Nanobody variants against the MVP1 PX domain

Target, the PX domain of sorting nexin MVP1 from Candida albicans: GIDLIKIKEVPEKEGIIFKHINYMITHDLKIGGTSSGTKKVIRRYSDFVWLMEYLLEKYPFRVIPGLPPKKFTGASPDSQFLQRRRRGLHRFLNQLIKHPILSQEPIVQSFLTVPTDLT

Starting nanobody binder, numbered sequentially along the chain: QLQLVESGGGLVQPGGSLRLSCAASGFNMNIYFIAWVRQPHGKGLEYIATILQRLGIIWYSDSVKGRFTISRDNAKNTLYLQMNSLKPEDTAMYYCAKTDYIKGKEPKIDYKGQGTQVTVSS

Computed backbone of the complex, before any changes:
Amino acid sequence: GIDLIKIKEVPEKEGIIFKHINYMITHDLKIGGTSSGTKKVIRRYSDFVWLMEYLLEKYPFRVIPGLPPKKFTGASPDSQFLQRRRRGLHRFLNQLIKHPILSQEPIVQSFLTVPTDLT
Amino acid sequence: QLQLVESGGGLVQPGGSLRLSCAASGFNMNIYFIAWVRQPHGKGLEYIATILQRLGIIWYSDSVKGRFTISRDNAKNTLYLQMNSLKPEDTAMYYCAKTDYIKGKEPKIDYKGQGTQVTVSS
Repeated sequence: GIDLIKIKEVPEKEGIIFKHINYMITHDLKIGGTSSGTKKVIRRYSDFVWLMEYLLEKYPFRVIPGLPPKKFTGASPDSQFLQRRRRGLHRFLNQLIKHPILSQEPIVQSFLTVPTDLT
Repeated sequence: QLQLVESGGGLVQPGGSLRLSCAASGFNMNIYFIAWVRQPHGKGLEYIATILQRLGIIWYSDSVKGRFTISRDNAKNTLYLQMNSLKPEDTAMYYCAKTDYIKGKEPKIDYKGQGTQVTVSS
């Protein structure tokens, strides 16, 4: 079937300098009642870490989906690391959306719908 | 050892302004939903404003939208509620609460402070 969520890497520009990787999350899930059509939000890896830690605190007796590693060891290639991270973040969100309890959590729904203020 | 301490309430004339403070200790309020709720005498709690600083979420009830503003002092782990154009209907005990916010419903409160009284009267 149709993939529930798509994640694309986007660079955050600061003039001509690339500062870090943002992730554009695109989906057309029906969340929060009135939303129809495609929704897009931008998140950083640290936002995913925050979400996971929030859920672990609120649900200490449930299995919370894991995140890809925060750090790479040694001088591994940046592109391969970033691909693994993106795939891991994608898996994390899909597991949350398919979870009967966590998918209904207001913070998960907000994570997928509240636009980032980049200005 | 979590604490929320409200202050800044008082007596004010209609049309006046007050700034409430909510000082947090024992946790970082930026990573949780924090709400201002109020309770008029003899009535239930009314959710009036919520913030989740980490994601930039701010919400106001229709009864205060445009008149009240949430702001934060990162250095002091303190949340403020600037209340302008106050009306007699704003008279209530005001609480700061760490909450499990559900949009459109009364908040599920994990912790709240002791409250600060706001009275709007001639």

All structures and binding effects were computed from models of the complex, and none was measured.

1. N28R/Y101L changed the binder's CDR1 and CDR3. The starting design, the first baseline, had no reliable pose on the target, so its contacts were unknown. The pair was expected to leave affinity intact. The variant could not be placed reliably either, leaving the roles of the added charge and the lost ring unclear. Neither change was kept.

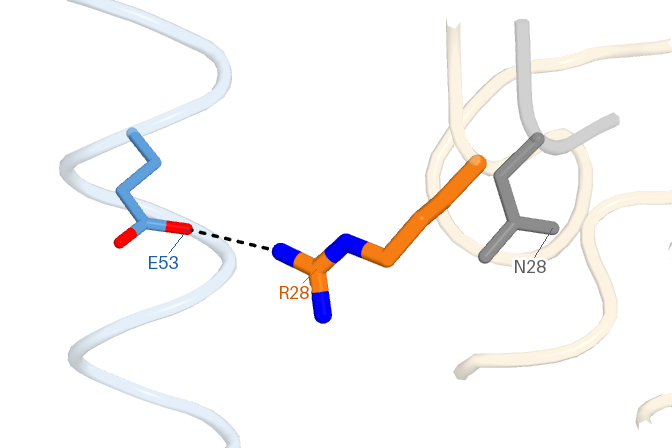
N28R with target E53; in close-ups the old side chain is gray, the new one orange and target residues blue. Dashes in these pictures mark polar contacts in a single prediction; only those that persist from model to model count as bonds in the text.

2. N28R/I31L paired the same arginine with an isomer swap at binder I31, another CDR1 residue without known contacts. With both in place, predicted binding was weaker than for the baseline, which was retained. Leucine moves the side-chain branch away from the backbone, but no dependable pose linked this to the loss.

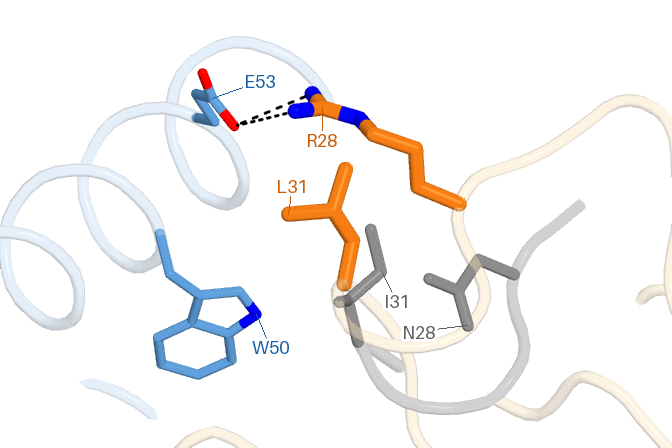
N28R/I31L with target W50 and E53.

3. N28R/Y101L/I102L extended variant 1 to binder I102 in CDR3, whose partners were also unknown. Computed affinity matched the baseline, and the variant was set aside. Its placement remained uncertain, though the comparison with variant 1 suggested that I102L mattered little here.

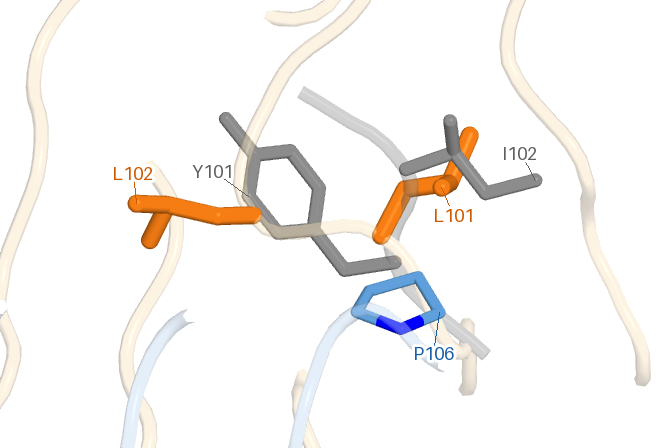
Y101L/I102L with target P106.

4. L52A/L55V shortened two leucines in the binder's CDR2, neither with an established contact. The modelled interaction lost strength against the baseline, so both leucines stayed. Reduced hydrophobic surface was a possible cause, with no trustworthy pose to confirm it.

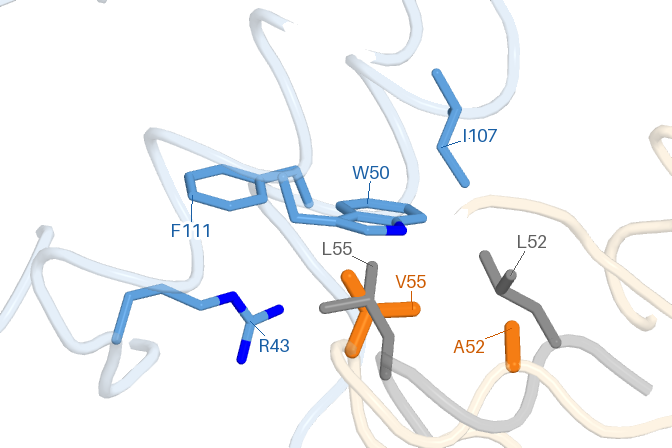
L52A/L55V with target R43, W50, I107 and F111.

5. I31F/L55Y put aromatic rings at two aliphatic binder positions, in CDR1 and CDR2, whose surroundings were unresolved. Under these changes the interface was predicted to become weaker, and they were dropped. The rings may have been too bulky, but the model was too uncertain to show it.

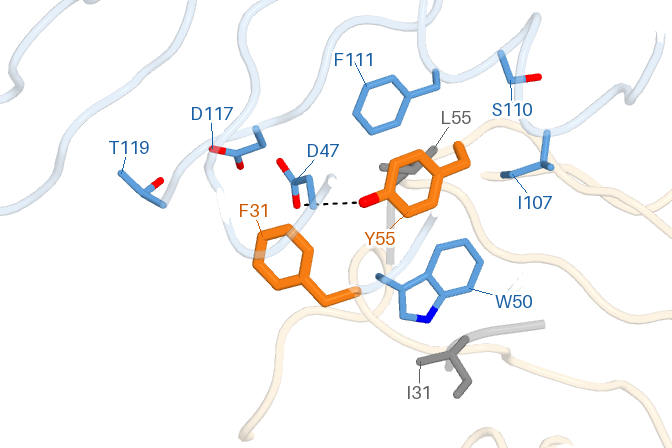
I31F/L55Y with target residues including D47, W50, I107, S110 and F111.

6. R54N/Y101I removed a positive charge from the binder's CDR2 and a ring from CDR3, neither with a known partner. For target binding, the pair was predicted to be detrimental and was not kept. No reliable pose emerged, and the cost could not be assigned to either change.

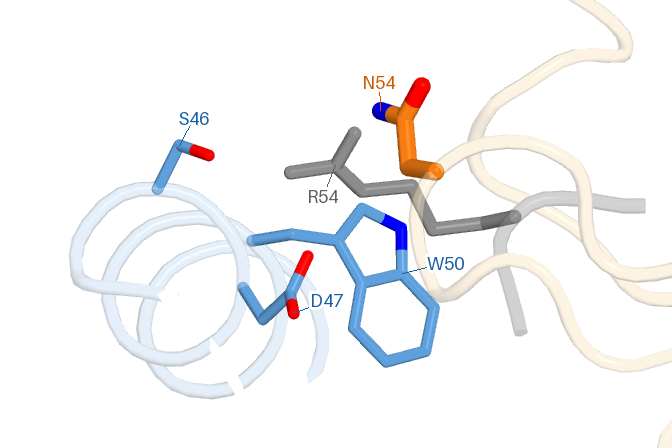
R54N with target S46, D47 and W50.

7. Y32H/D100E gave the binder a smaller ring in CDR1 and a longer acid in CDR3, again at positions without assigned contacts. It was expected to lower affinity for the target, and the baseline stood. The complex was too uncertain to offer an explanation.

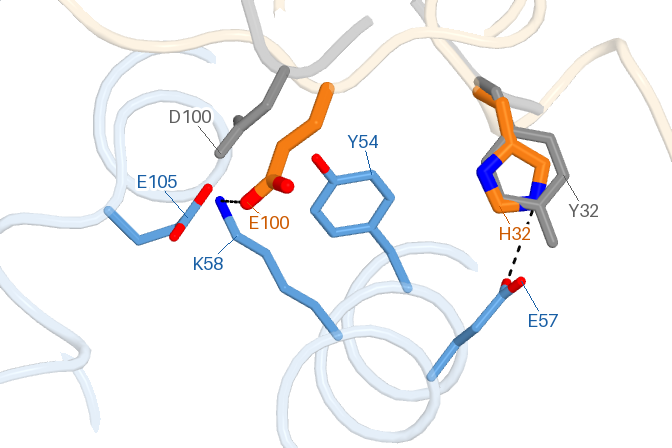
Y32H/D100E with target Y54, E57, K58 and E105.

8. F33M/L55M put flexible methionines in the binder's CDR1 and CDR2, replacing hydrophobic residues of unknown role. With these in place, modelled binding was weaker than for the baseline, and they were discarded. Side-chain shape may have mattered as well as hydrophobicity, though the pose remained unsettled.

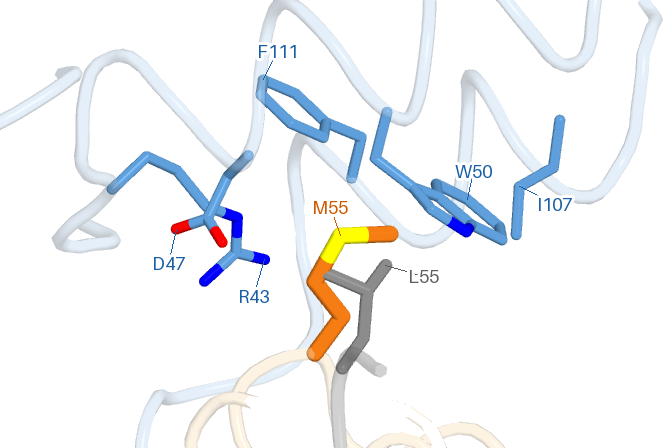
L55M with target R43, D47, W50, I107 and F111.

9. L55V/D100Q shortened binder L55 and neutralized D100, both still without defined partners. Predicted affinity decreased relative to the baseline, which stayed. There were no dependable contacts to interpret. Every replacement of L55 so far had accompanied a loss, but always alongside another change.

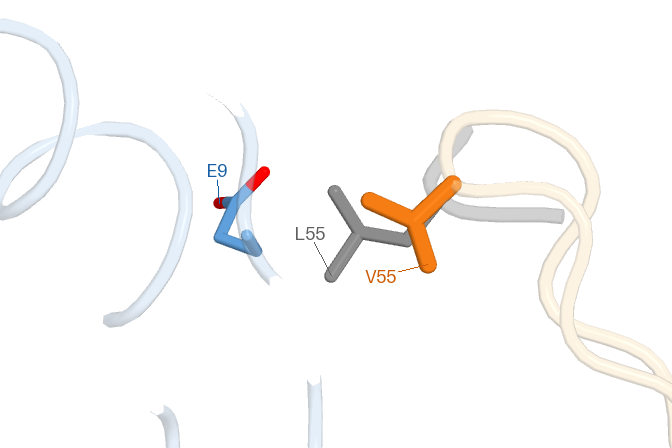
L55V with target E9, the old binder laid onto the new pose.

10. I31L/Y32H/K108R combined two earlier CDR1 changes with a charge-preserving swap in the binder's CDR3; what the old residues touched was unknown. The computed interaction kept about the strength of the baseline, and the variant was not adopted. I31L and Y32H had each appeared in a weaker pair, so context may have mattered, but the binder still lacked a firm placement.

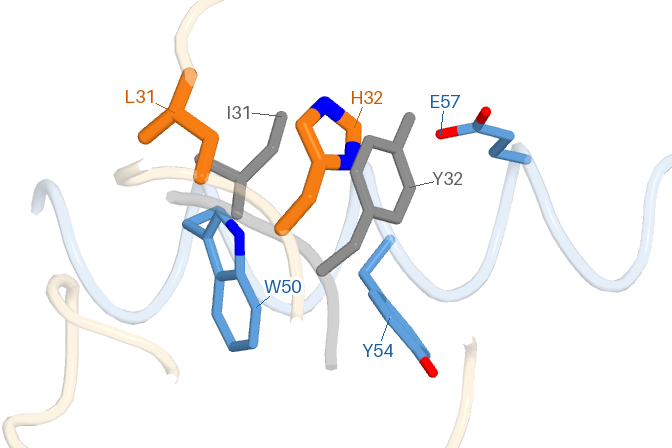
I31L/Y32H with target W50, Y54 and E57.

11. F33W/L55D enlarged the ring at binder position 33 and made position 55 acidic, with no prior contacts established for either. The interface was expected to become weaker, and both changes were dropped. Replacing leucine with a charge could be costly against a nonpolar surface, although the uncertain pose could not confirm this.

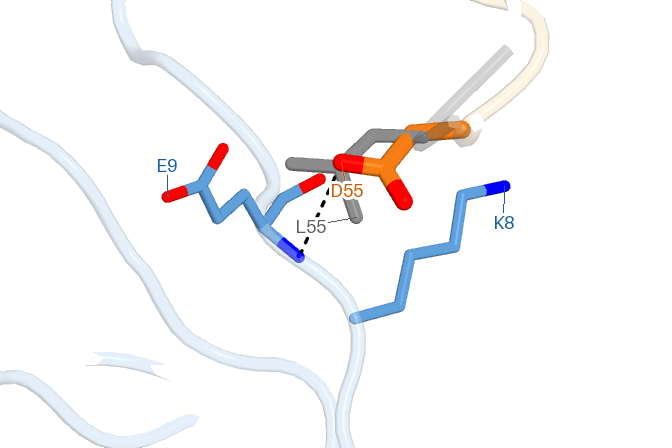
L55D with target K8 and E9, the old binder laid onto the new pose.

12. I31L/D100E/G104D joined two conservative binder changes to an acid in place of a CDR3 glycine. None of the old residues had a known partner. As far as binding went, the set was predicted to be beneficial, and it became the baseline. The binder now had an interpretable pose. Its E100 formed a salt bridge with target K58, while lying near the like-charged target E105. Binder L31 grazed W50 and Y54 on a target helix, and binder D104 made no consistent contact. Glutamate's extra reach may have allowed the salt bridge, and losing glycine may have stiffened CDR3. I31L and D100E had brought no gain in other combinations and G104D was not tested alone, so the credit belonged to the set.

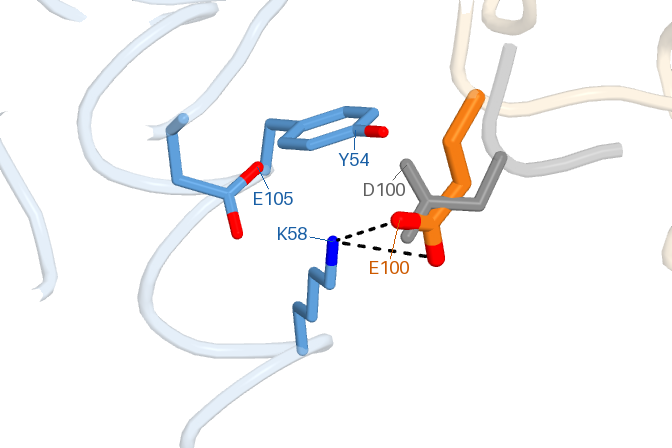
D100E with target Y54, K58 and E105.

13. F33P/Y101L replaced two binder rings that rested on a target helix, F33 against I107 and Y101 against P106. The pair was expected to raise affinity greatly and was carried forward. Binder P33 still lay against target I107, and binder L101 now packed there too. Elsewhere, binder L31 gained packing and a backbone hydrogen bond with target W50. Smaller nonpolar side chains may have let the loops seat more closely, and proline may have fixed CDR1 in a useful shape. Y101L had brought no gain in variants 1 and 3, but those used a different baseline and could not isolate the effect of proline.

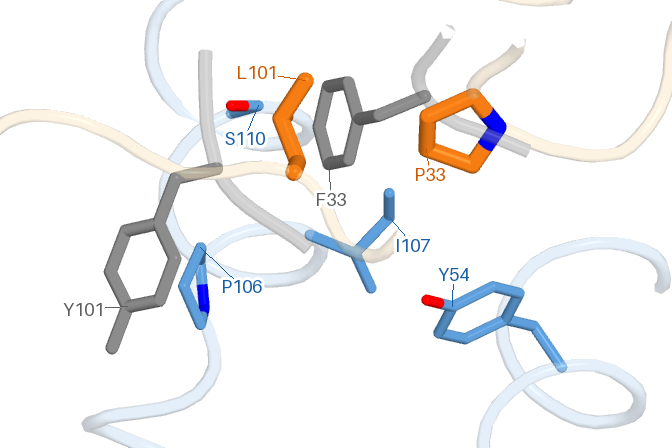
F33P/Y101L with target Y54, P106, I107 and S110.

14. N28R/N30Y replaced two asparagines in the binder's CDR1 that had no persistent target contact. With both in place, predicted binding was stronger than for the baseline, and the variant took its place. Binder R28 formed salt bridges with target E53 and E57. Binder Y30 lay against target W50, made a backbone hydrogen bond to it, and also hydrogen-bonded to target E53. Binder L31 shifted its packing from target W50 to E53 and E57, while binder P33 left target I107. Binder R54 gained packing against target D47 but lost a hydrogen bond to the backbone of target S46. A long cation and a polar aromatic ring plausibly suited this acidic, aromatic helix face well enough to outweigh the losses. N28R had not helped in earlier combinations, so it may have needed Y30 or an already seated loop.

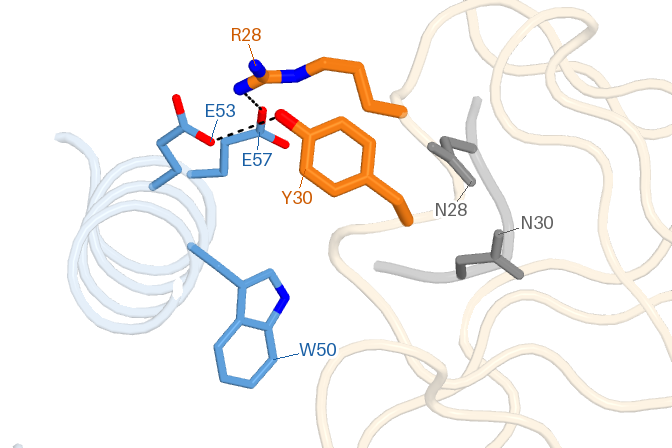
N28R/N30Y with target W50, E53 and E57.

15. I102L/K103P/K105L altered the binder's CDR3, where I102 and K103 only brushed target P106 and K105 had no regular partner. Computed affinity decreased relative to the baseline, and the set was dropped. Binder L102 still brushed target P106, P103 made no lasting contact, and L105 packed against target V114. Binder L31, Y32 and R54 gained packing with target Y54, E57 and S46, respectively. However, the binder lost the salt bridge from R28 to target E53, the backbone hydrogen bond from Y30 to target W50, and the packing of L101 against target I107. The new contacts apparently did not make up for these.

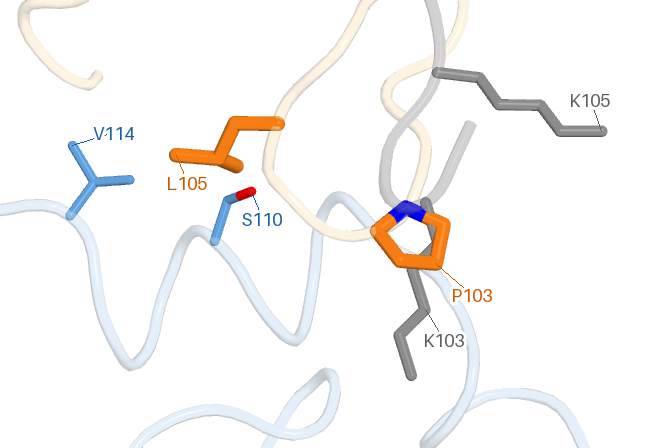
K103P/K105L with target S110 and V114.

16. I102L/K105L repeated that set without the proline, changing binder I102, at the edge of target P106, and the unengaged binder K105. The modelled interaction lost strength against the baseline, which was kept. Binder L102 skimmed target P106, and binder L105 only skimmed target S110 and V114. Binder K103 gained a hydrogen bond to target Q104, and binder L31 gained packing with target Y54. Target W50, however, lost both the backbone hydrogen bond from binder Y30 and the packing from binder L52. That hydrogen bond had also gone in variant 15, suggesting that these CDR3 changes disturbed the fit of CDR1.

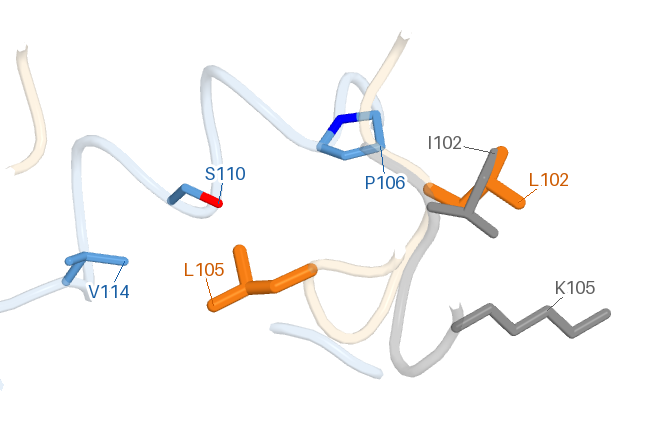
I102L/K105L with target P106, S110 and V114, the old binder laid onto the new pose.

17. I57L/I102L swapped two binder isoleucines: I57 in CDR2, which rested on V114 in a target loop, and I102, which lightly touched target P106. The interface was predicted to become neither stronger nor weaker, and the baseline stayed. Both leucines reproduced the old contacts, so these sites seemed to tolerate either shape. Binder E100 was no longer close to target E105, without evident benefit. The tolerance of I102L here pointed to K105L as the likelier liability in variants 15 and 16.

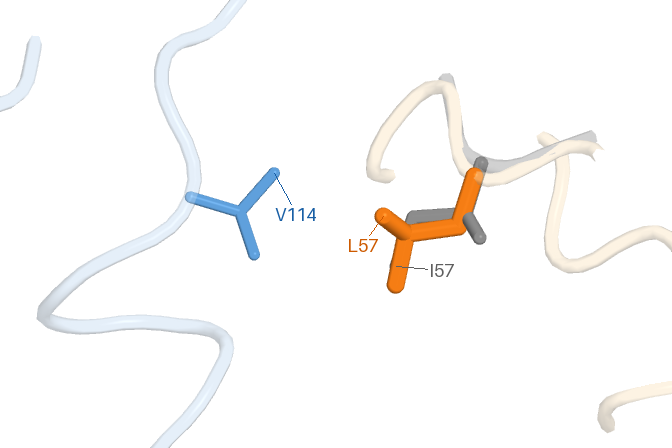
I57L with target V114.

18. Q53D/K103P changed binder Q53 in CDR2, which had no stable contact, and K103, which grazed target P106. For binding, the pair was predicted to be slightly detrimental and was not kept. Binder D53 remained unengaged, while P103 packed against target P106. Binder L31 and R54 added packing with target W50 and S46, respectively. These contacts did not explain the small loss. Both changes made the binder more negative, which may have been unfavorable near the target's acidic helix.

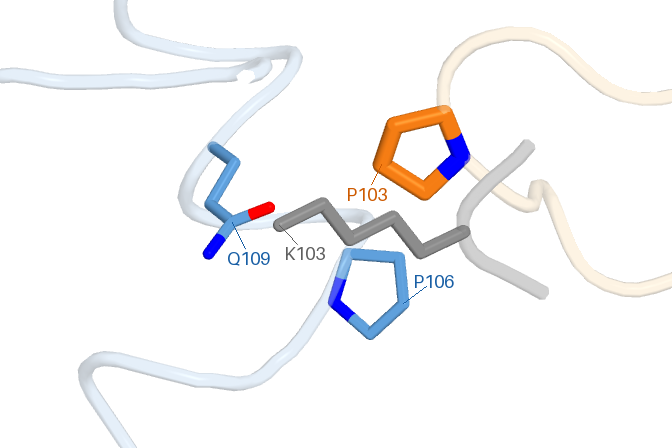
K103P with target P106 and Q109.

19. L31I/Y32K/E100D reverted two binder residues and replaced a CDR1 ring with lysine. L31 had made a backbone hydrogen bond to target W50 and packed against target E53 and E57. Y32 had rested on target Y54 and hydrogen-bonded to target E57, and E100 had formed the salt bridge with target K58. The set was expected to lower affinity sharply and was rejected. The binder could no longer be placed reliably. The shorter acid may have fallen short of K58, lysine could not supply a ring, and isoleucine may have distorted CDR1, but their contributions were not separable.

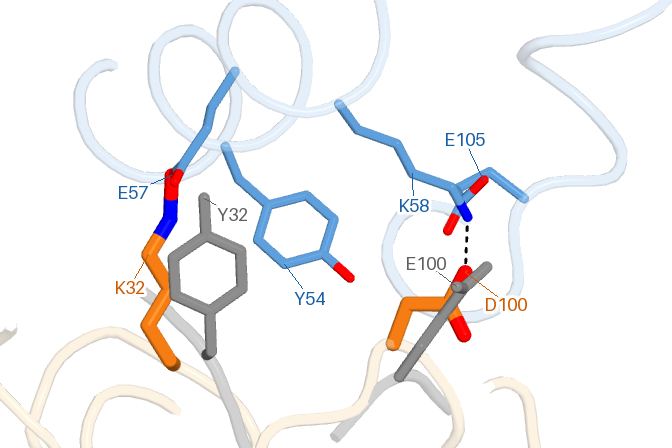
Y32K/E100D with target Y54, E57, K58 and E105.

The best design was variant 14, which carried N28R/N30Y/I31L/F33P/D100E/Y101L/G104D. It was predicted to bind far better than the starting design, with moderate confidence in the modelled interface.

Final sequence: QLQLVESGGGLVQPGGSLRLSCAASGFRMYLYPIAWVRQPHGKGLEYIATILQRLGIIWYSDSVKGRFTISRDNAKNTLYLQMNSLKPEDTAMYYCAKTELIKDKEPKIDYKGQGTQVTVSS

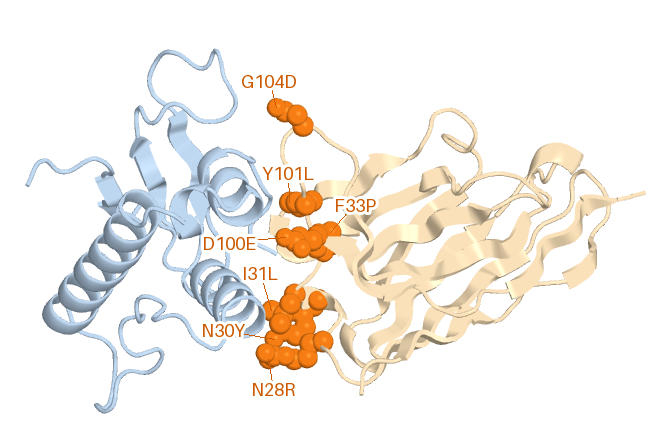
The whole final complex, with the target pale blue, the binder pale orange and side chains that differ from the start as orange spheres.

The predictions favored a binder whose CDR1 covered the target helix bearing W50, E53, Y54 and E57. That meant a long cation at binder position 28 for the glutamates, tyrosines at 30 and 32 for packing and hydrogen bonding, and leucine at 31, with backbone hydrogen bonds from 30 and 31 to target W50. Complementary charges flanked this patch. Binder R54 paired with target D47 and also engaged S46 and W50, while binder E100 reached target K58.

The rest of the interface favored aliphatic side chains: binder L52 on target W50, L55 on target W50, S110 and F111, isoleucine or leucine at 57 on target V114, and L101 on target I107. Binder P33 and D104 arrived in favorable combinations and may have shaped the loops, since neither held a steady contact in the final design.

The predictions argued against replacing binder L55, removing the ring at 32 while shortening the acid at 100, or trading K105 for a peripheral hydrophobic contact at the expense of the hold on target W50. Each of these cautions rested on changes made in combination.